# Fitting a minibinder to a DUF4384 protein

The target is a DUF4384 domain-containing protein from Limisphaerales, and the sequence used may be just one domain of it.

Target: MKKELLLTAIVGATLLSACQNTTQRVDRFDNIRIQQMEANNVSRSWFEKVVVCLNARREVRADGSTEHFLLLEHTPIPDFTLAPGQSFTLLVDGTRHAFAPTNSPAAVVSRPGFTTLTFRTEPQVFVDIANARNVELRLKGTANVLEKRLARASIGEFKSYLLKYYQALPAPPNQPVTKSAKRD

Starting 68-residue minibinder: NVNLEWTPEDFKKMFKNPKEMRKQLKEMRKEIKEMEASADEDDLDAKDMLKAMKKFAKGLEKYLKKNQ

Computed backbone of the complex, before any changes:
Amino acid sequence: MKKELLLTAIVGATLLSACQNTTQRVDRFDNIRIQQMEANNVSRSWFEKVVVCLNARREVRADGSTEHFLLLEHTPIPDFTLAPGQSFTLLVDGTRHAFAPTNSPAAVVSRPGFTTLTFRTEPQVFVDIANARNVELRLKGTANVLEKRLARASIGEFKSYLLKYYQALPAPPNQPVTKSAKRD
Amino acid sequence: NVNLEWTPEDFKKMFKNPKEMRKQLKEMRKEIKEMEASADEDDLDAKDMLKAMKKFAKGLEKYLKKNQ
Repeated sequence: MKKELLLTAIVGATLLSACQNTTQRVDRFDNIRIQQMEANNVSRSWFEKVVVCLNARREVRADGSTEHFLLLEHTPIPDFTLAPGQSFTLLVDGTRHAFAPTNSPAAVVSRPGFTTLTFRTEPQVFVDIANARNVELRLKGTANVLEKRLARASIGEFKSYLLKYYQALPAPPNQPVTKSAKRD
Repeated sequence: NVNLEWTPEDFKKMFKNPKEMRKQLKEMRKEIKEMEASADEDDLDAKDMLKAMKKFAKGLEKYLKKNQ
């Protein structure tokens, strides 16, 4: 009998939680290519009372046009109701970017235990994050705020995402989907 | 601001009984000591993890003292 299962639950470190990935797939119903980061935990610690993940997503349409999103995934936040309007703010080396929630993009499914908020953005914001020394986020509630700082490794996941899908920006939109998200 | 402090209810949900809590606290303290001994001052992710582990362990220790 291995005691690591109980220690893993306490420490929150698993092989799955240590893996940061991007996925690419084609949604044949909406005819879009989806290129997305997965489970980019901003703090890298599962010992957080509230876990927050921040992911980039690009949707590439058949005509070559693109849309860009930030996905904010979070576990339950105590006594929190999302404020109306521009409730999500990033400080990227002191530069403010503010976002209001948008309708979910096609085929966004929240992981068990997470709520997913989606925000329309521009690719320059991904570049700014990837090159930043410090990124802070704020999610505004009607009576309170949640604030987190991105770990260096979490900023690094934005670099990896850009290198993978934006090396020739704008990248050709018509590559077949070849890899599923990492799953157990 | 949102209250991010660990509560007695958090610990009750995570652990079956106080004996398991004490066992895990002991293991966690050992891991914290090992991480501190191997500290790389340039590894900010490790520093953040260590800070979170210490906060959790401190909260659990406080809970166990109150409920002895």

The target's site spans mostly loops and strands. It offers a hydrophobic patch around I77, F80, V145 and L146, a loop carrying F47, E48 and K49, and a basic stretch at R149 and R152.

All structures and binding effects here are computed, and confirming them would take experiments. Each step alters the parent, meaning the best design so far. Residues belong to the binder unless marked as the target's.

## The N-terminal loop and the helices

Problem: N1 rests against target V145, E5 grazes target K49, and F56 meets target F47. Is N1Q+E5D+F56K predicted to bind more strongly or more weakly than the parent?

Solution: Far more weakly, with no reliable pose. Trading an aromatic contact for a charge is a plausible cause, though the three substitutions cannot be separated.

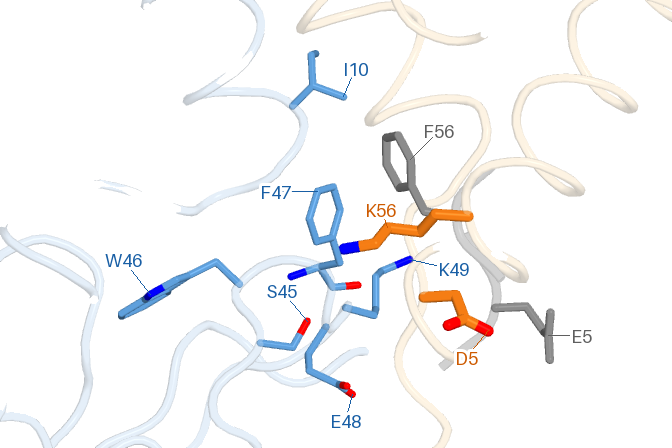
F56K and E5D overlaid on the parent's pose near target F47, E48 and K49, with old side chains gray, new ones orange and target residues blue. Throughout, dashed lines are the polar contacts of just the one model drawn; the description keeps to bonds found in a majority of the models.

Problem: N1 touches target V145, F15 has no lasting contact, and D48 forms a salt bridge with target R149. Weaker or stronger: the binder with N1I+F15I+D48L?

Solution: Much weaker in prediction, and its placement is uncertain. Leucine cannot pair with arginine's charge, which may explain the loss.

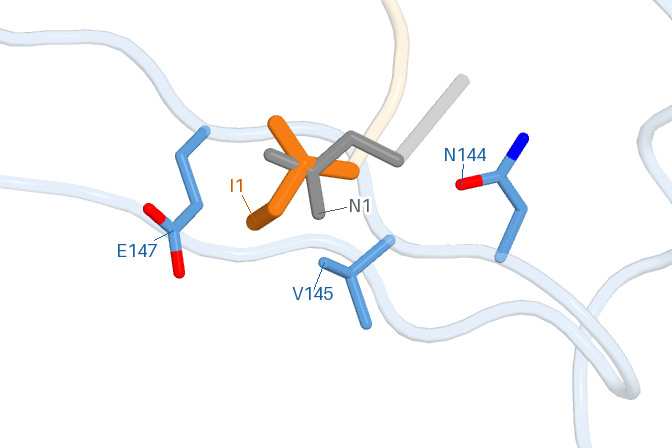
N1I beside target N144, V145 and E147.

Problem: Q24, in helix 2, only brushes target L6. How would Q24V change engagement with the target?

Solution: It strengthens predicted engagement, and this variant becomes the parent. V24 makes no steady contact. Elsewhere, V2 gains target P78, while N1 loses target V145 and L4 loses target L146. Valine may suit the hydrophobic neighborhood, but the contacts do not explain the gain.

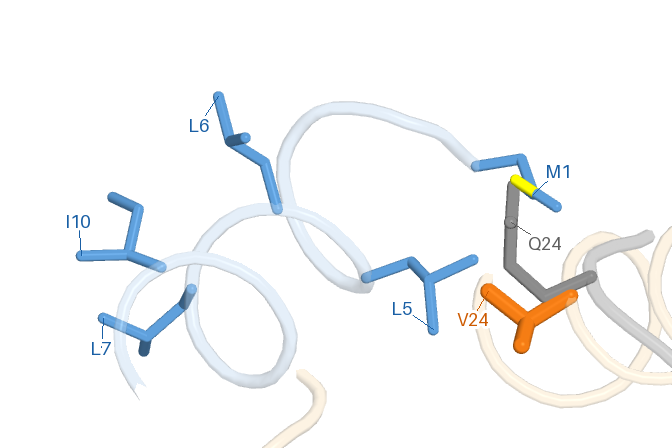
Q24V near target L6, L7 and I10.

Problem: V2 nestles among target I77, P78, F80, N144, V145 and L146, with a backbone hydrogen bond to target V145. M14, in helix 1, has no steady partner. Would V2I+M14K be worth keeping?

Solution: No, predicted binding declines. The pose shifts and L44 meets target R149, while K14 finds no partner. I2 keeps most of the patch but loses target P78 and the hydrogen bond, suggesting that its extra bulk displaces the backbone.

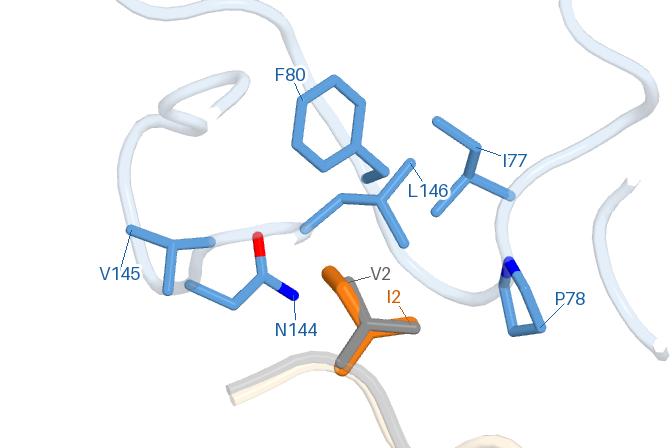
V2I among target I77, P78, F80 and V145.

## Helix 3 and the charged surfaces

Problem: V24 has no steady contact. In helix 3, L44 skims target R149 and A52 skims target S45, F47 and E48. Does V24S+L44F+A52K loosen the binder's hold?

Solution: Yes, the predicted hold drops sharply. S24 grazes target L5, F44 leans on target R149, and K52 forms a salt bridge with target E48. However, the pose shifts, separating L4 from target K49 and breaking the bridge between D48 and target R149. The new contacts apparently fail to repay what is lost.

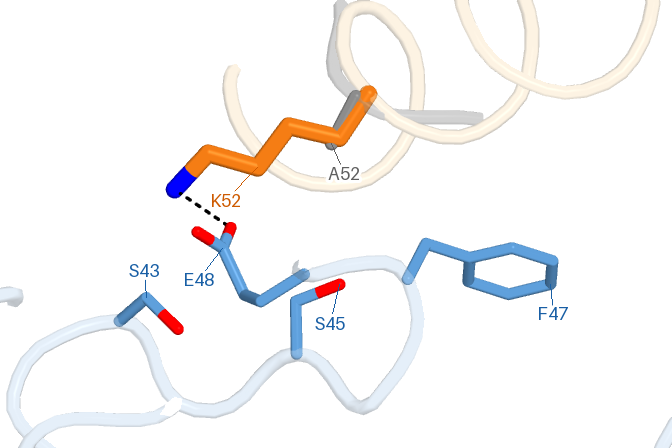
A52K beside target S45, F47 and E48.

Problem: E20, in helix 2, has no regular partner. D45 lies against target A151 and R152 and hydrogen-bonds to the target backbone at R152 and A153. F56 contacts target F47. Is E20A+D45Q+F56I a stronger or weaker binder than the parent?

Solution: Far weaker, as modelled, with no dependable pose. Glutamine may be too long for aspartate's backbone bonds, and isoleucine lacks phenylalanine's ring. Either could be responsible.

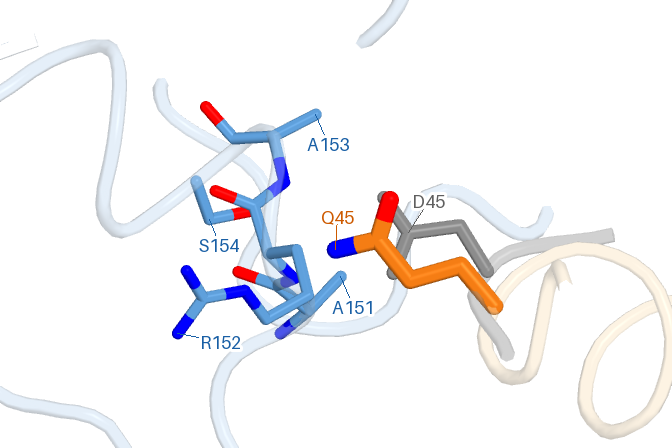
D45Q overlaid on the parent's pose near target A151, R152 and A153.

Problem: K23, in helix 2, makes no lasting contact, while D45 grips that same target backbone. Weaker or stronger: the binder with K23V+D45A?

Solution: Predicted binding is much weaker, and no clear pose emerges. Alanine's side chain cannot accept hydrogen bonds, making D45A the likelier cause.

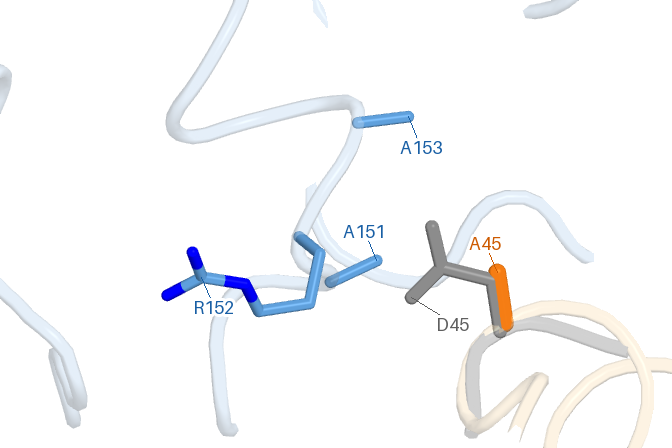
D45A overlaid on the parent's pose beside target A151, R152 and A153.

Problem: V2 occupies the hydrophobic patch, and D48 pairs with target R149. How would V2Q+D48I change engagement?

Solution: It greatly weakens computed engagement and leaves the pose unresolved. Both substitutions look mismatched: a polar group faces a greasy surface, and a greasy group faces a charge.

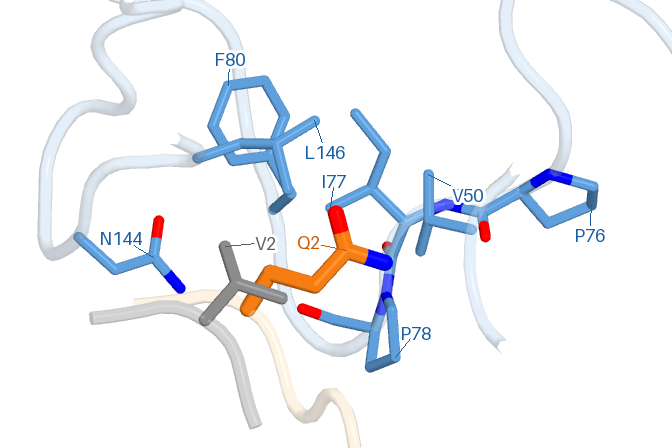
V2Q overlaid on the parent's pose among target I77, P78, F80 and L146.

Problem: E5 lightly touches target K49, E27 in helix 2 has no steady partner, and L44 skims target R149. Would E5S+E27K+L44E be worth keeping?

Solution: No, predicted binding falls steeply. S5 gains a backbone hydrogen bond to target K49, but neither K27 nor E44 finds a lasting contact. In the shifted pose, W6 loses target F47, and D45 loses target A151 and its bond to target R152. Those losses probably outweigh the gain.

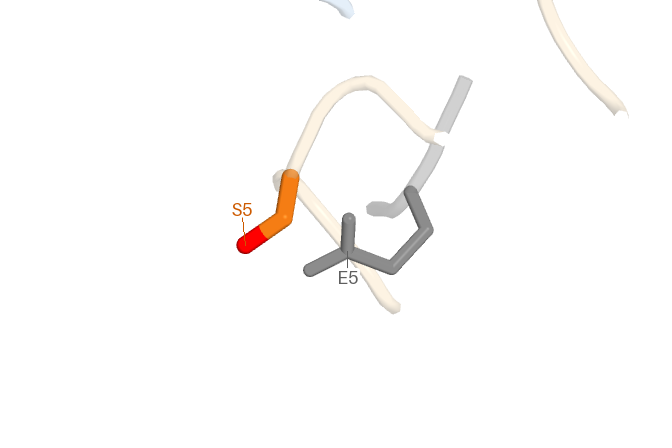
E5S, with no target residue near enough to draw.

Problem: K23 lacks a stable contact, D45 holds the target backbone at R152 and A153, and D48 bridges to target R149. Does K23Y+D45Q+D48E reduce the binder's hold?

Solution: Yes, the modelled hold is greatly reduced, with no trustworthy pose. Both aspartates become longer residues and position 45 loses its charge, so reach as well as charge may matter.

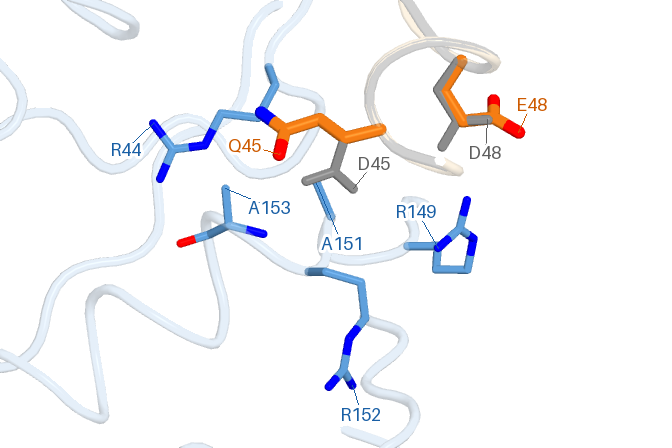
D45Q and D48E overlaid on the parent's pose near target R149, R152 and A153.

## Around the target's F47 loop and nearby strand

Problem: W6, in the N-terminal loop, lies across target F47, E48 and K49, while E27 has no steady contact. Is W6T+E27M a stronger or weaker binder than the parent?

Solution: Far weaker by prediction, and it cannot be placed reliably. Threonine is probably too small to replace tryptophan's broad face.

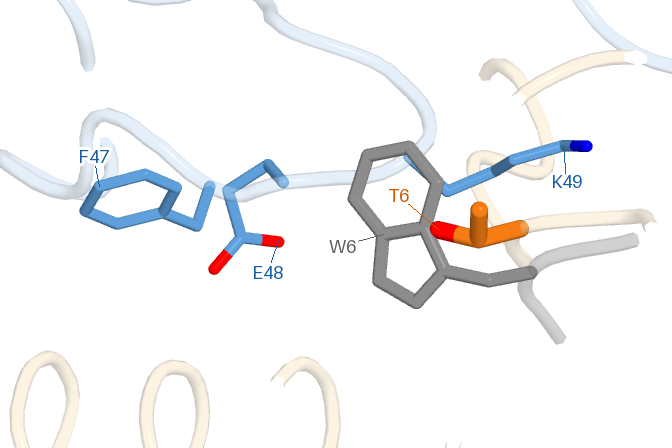
W6T overlaid on the parent's pose beside target F47, E48 and K49.

Problem: L4 contacts target K49 and V50, W6 covers target F47 through K49, and M49 in helix 3 meets target R44 and S45. Weaker or stronger: the binder with L4Q+W6F+M49E?

Solution: Stronger in prediction, so all three substitutions carry forward. The pose shifts, with Q4 touching target L146 and hydrogen-bonding to target K148. F6 keeps tryptophan's partners, and E49 has no steady one. L44 settles onto target R149, while V2 loses target P78. Adding a hydrogen bond while retaining a ring may help, but this step isolates neither.

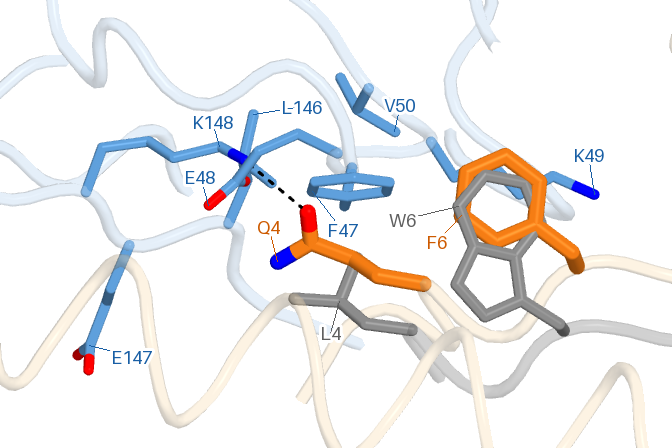
L4Q and W6F near target F47, K49, L146 and K148.

Problem: N3 brushes target P78, and L44 now rests on target R149 and makes a backbone hydrogen bond to it. How would N3H+L44F change engagement?

Solution: It weakens predicted engagement severely. H3 only grazes target K49 and P78, and F44 has no lasting contact. D45 gains a bond to the backbone of target A153 but loses a salt bridge it makes with target R149 in the parent. The ring may fit poorly beside that arginine, which loses a salt bridge in both L44F variants.

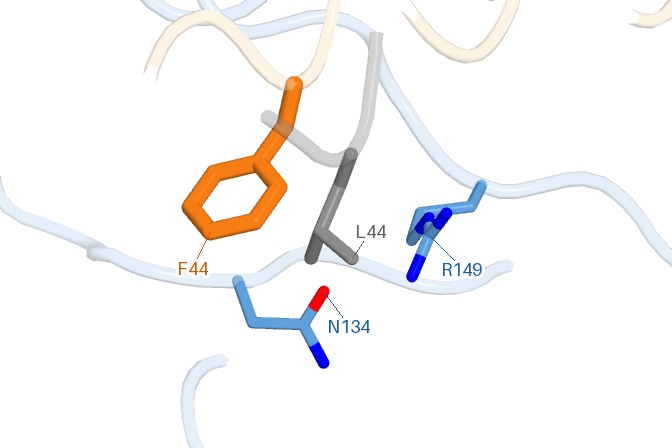
L44F near target N134 and R149.

## Helices 1 and 2 and the target's N-terminus

Problem: M14 grazes target V11, and E31 in helix 2 grazes target M1. Would M14K+E31K be worth keeping?

Solution: Yes, predicted binding improves, and this becomes the parent. K14 lies against target W46, while K31 has no steady partner. As the pose shifts, E27 reaches target L7, and E49 touches target F47 and hydrogen-bonds to target S45. Lysine's long, positively tipped chain may suit the tryptophan ring. Yet M14K made no such contact alongside V2I, so any benefit seems to depend on context.

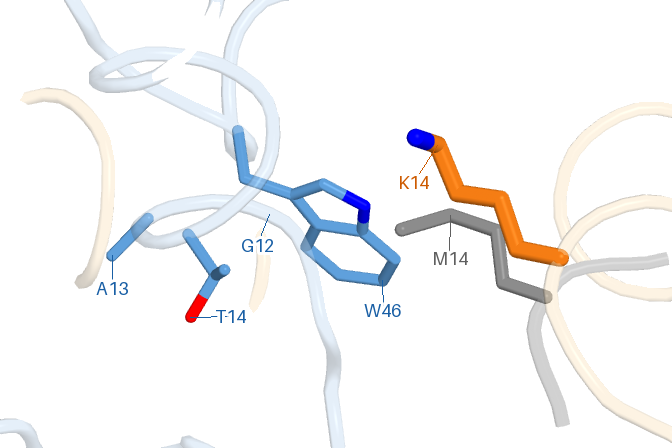
M14K near target G12, A13, T14 and W46.

Problem: M35, in helix 2, has no persistent contact with the target. Does M35I reduce the binder's hold?

Solution: Yes, the computed hold weakens, so the parent stays. I35 also lacks a contact, and E27 loses target L7. A beta-branched side chain might disturb the helix, but any effect appears indirect.

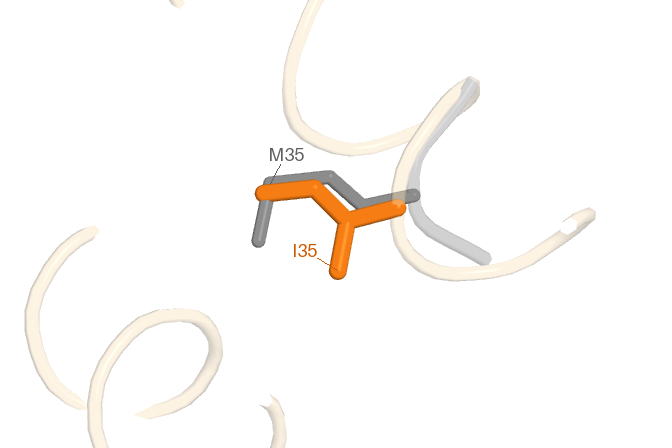
M35I, with no target residue close enough to show.

## The whole interface

The best design carries L4Q+W6F+M14K+Q24V+E31K+M49E. It is predicted to bind far better than the start, with a confidently modelled interface.

Final sequence: NVNQEFTPEDFKKKFKNPKEMRKVLKEMRKKIKEMEASADEDDLDAKDELKAMKKFAKGLEKYLKKNQ

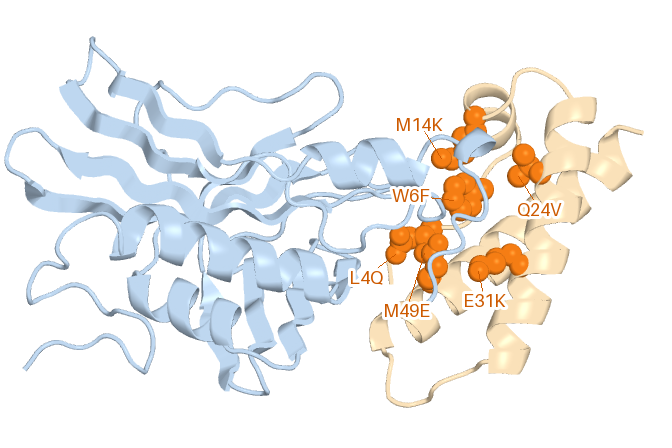
The final complex, with the target pale blue, the binder pale orange and side chains that differ from the start as orange spheres.

In the N-terminal loop, the predictions favor a compact valine at position 2 for the hydrophobic patch, glutamine at 4 to reach target K148, and an aromatic ring at 6 across target F47 through K49. Nearby, acidic D10 pairs with target K49.

Around target W46 and F47, they favor hydrophobic surface from F15, M28, M53 and F56, edged by the long charged chains of K14 and E49. Valine at 24, the only improvement tested alone, ends up against target I10. At the basic stretch, they favor short acids at 45 and 48, with leucine at 44 against target R149.

Most substitutions come in groups, so individual blame is tentative. Still, the predictions argue against enlarging V2 or making it polar, removing the ring at 6 or 56, replacing D45 or D48, putting phenylalanine or glutamate at 44, or placing isoleucine at 35.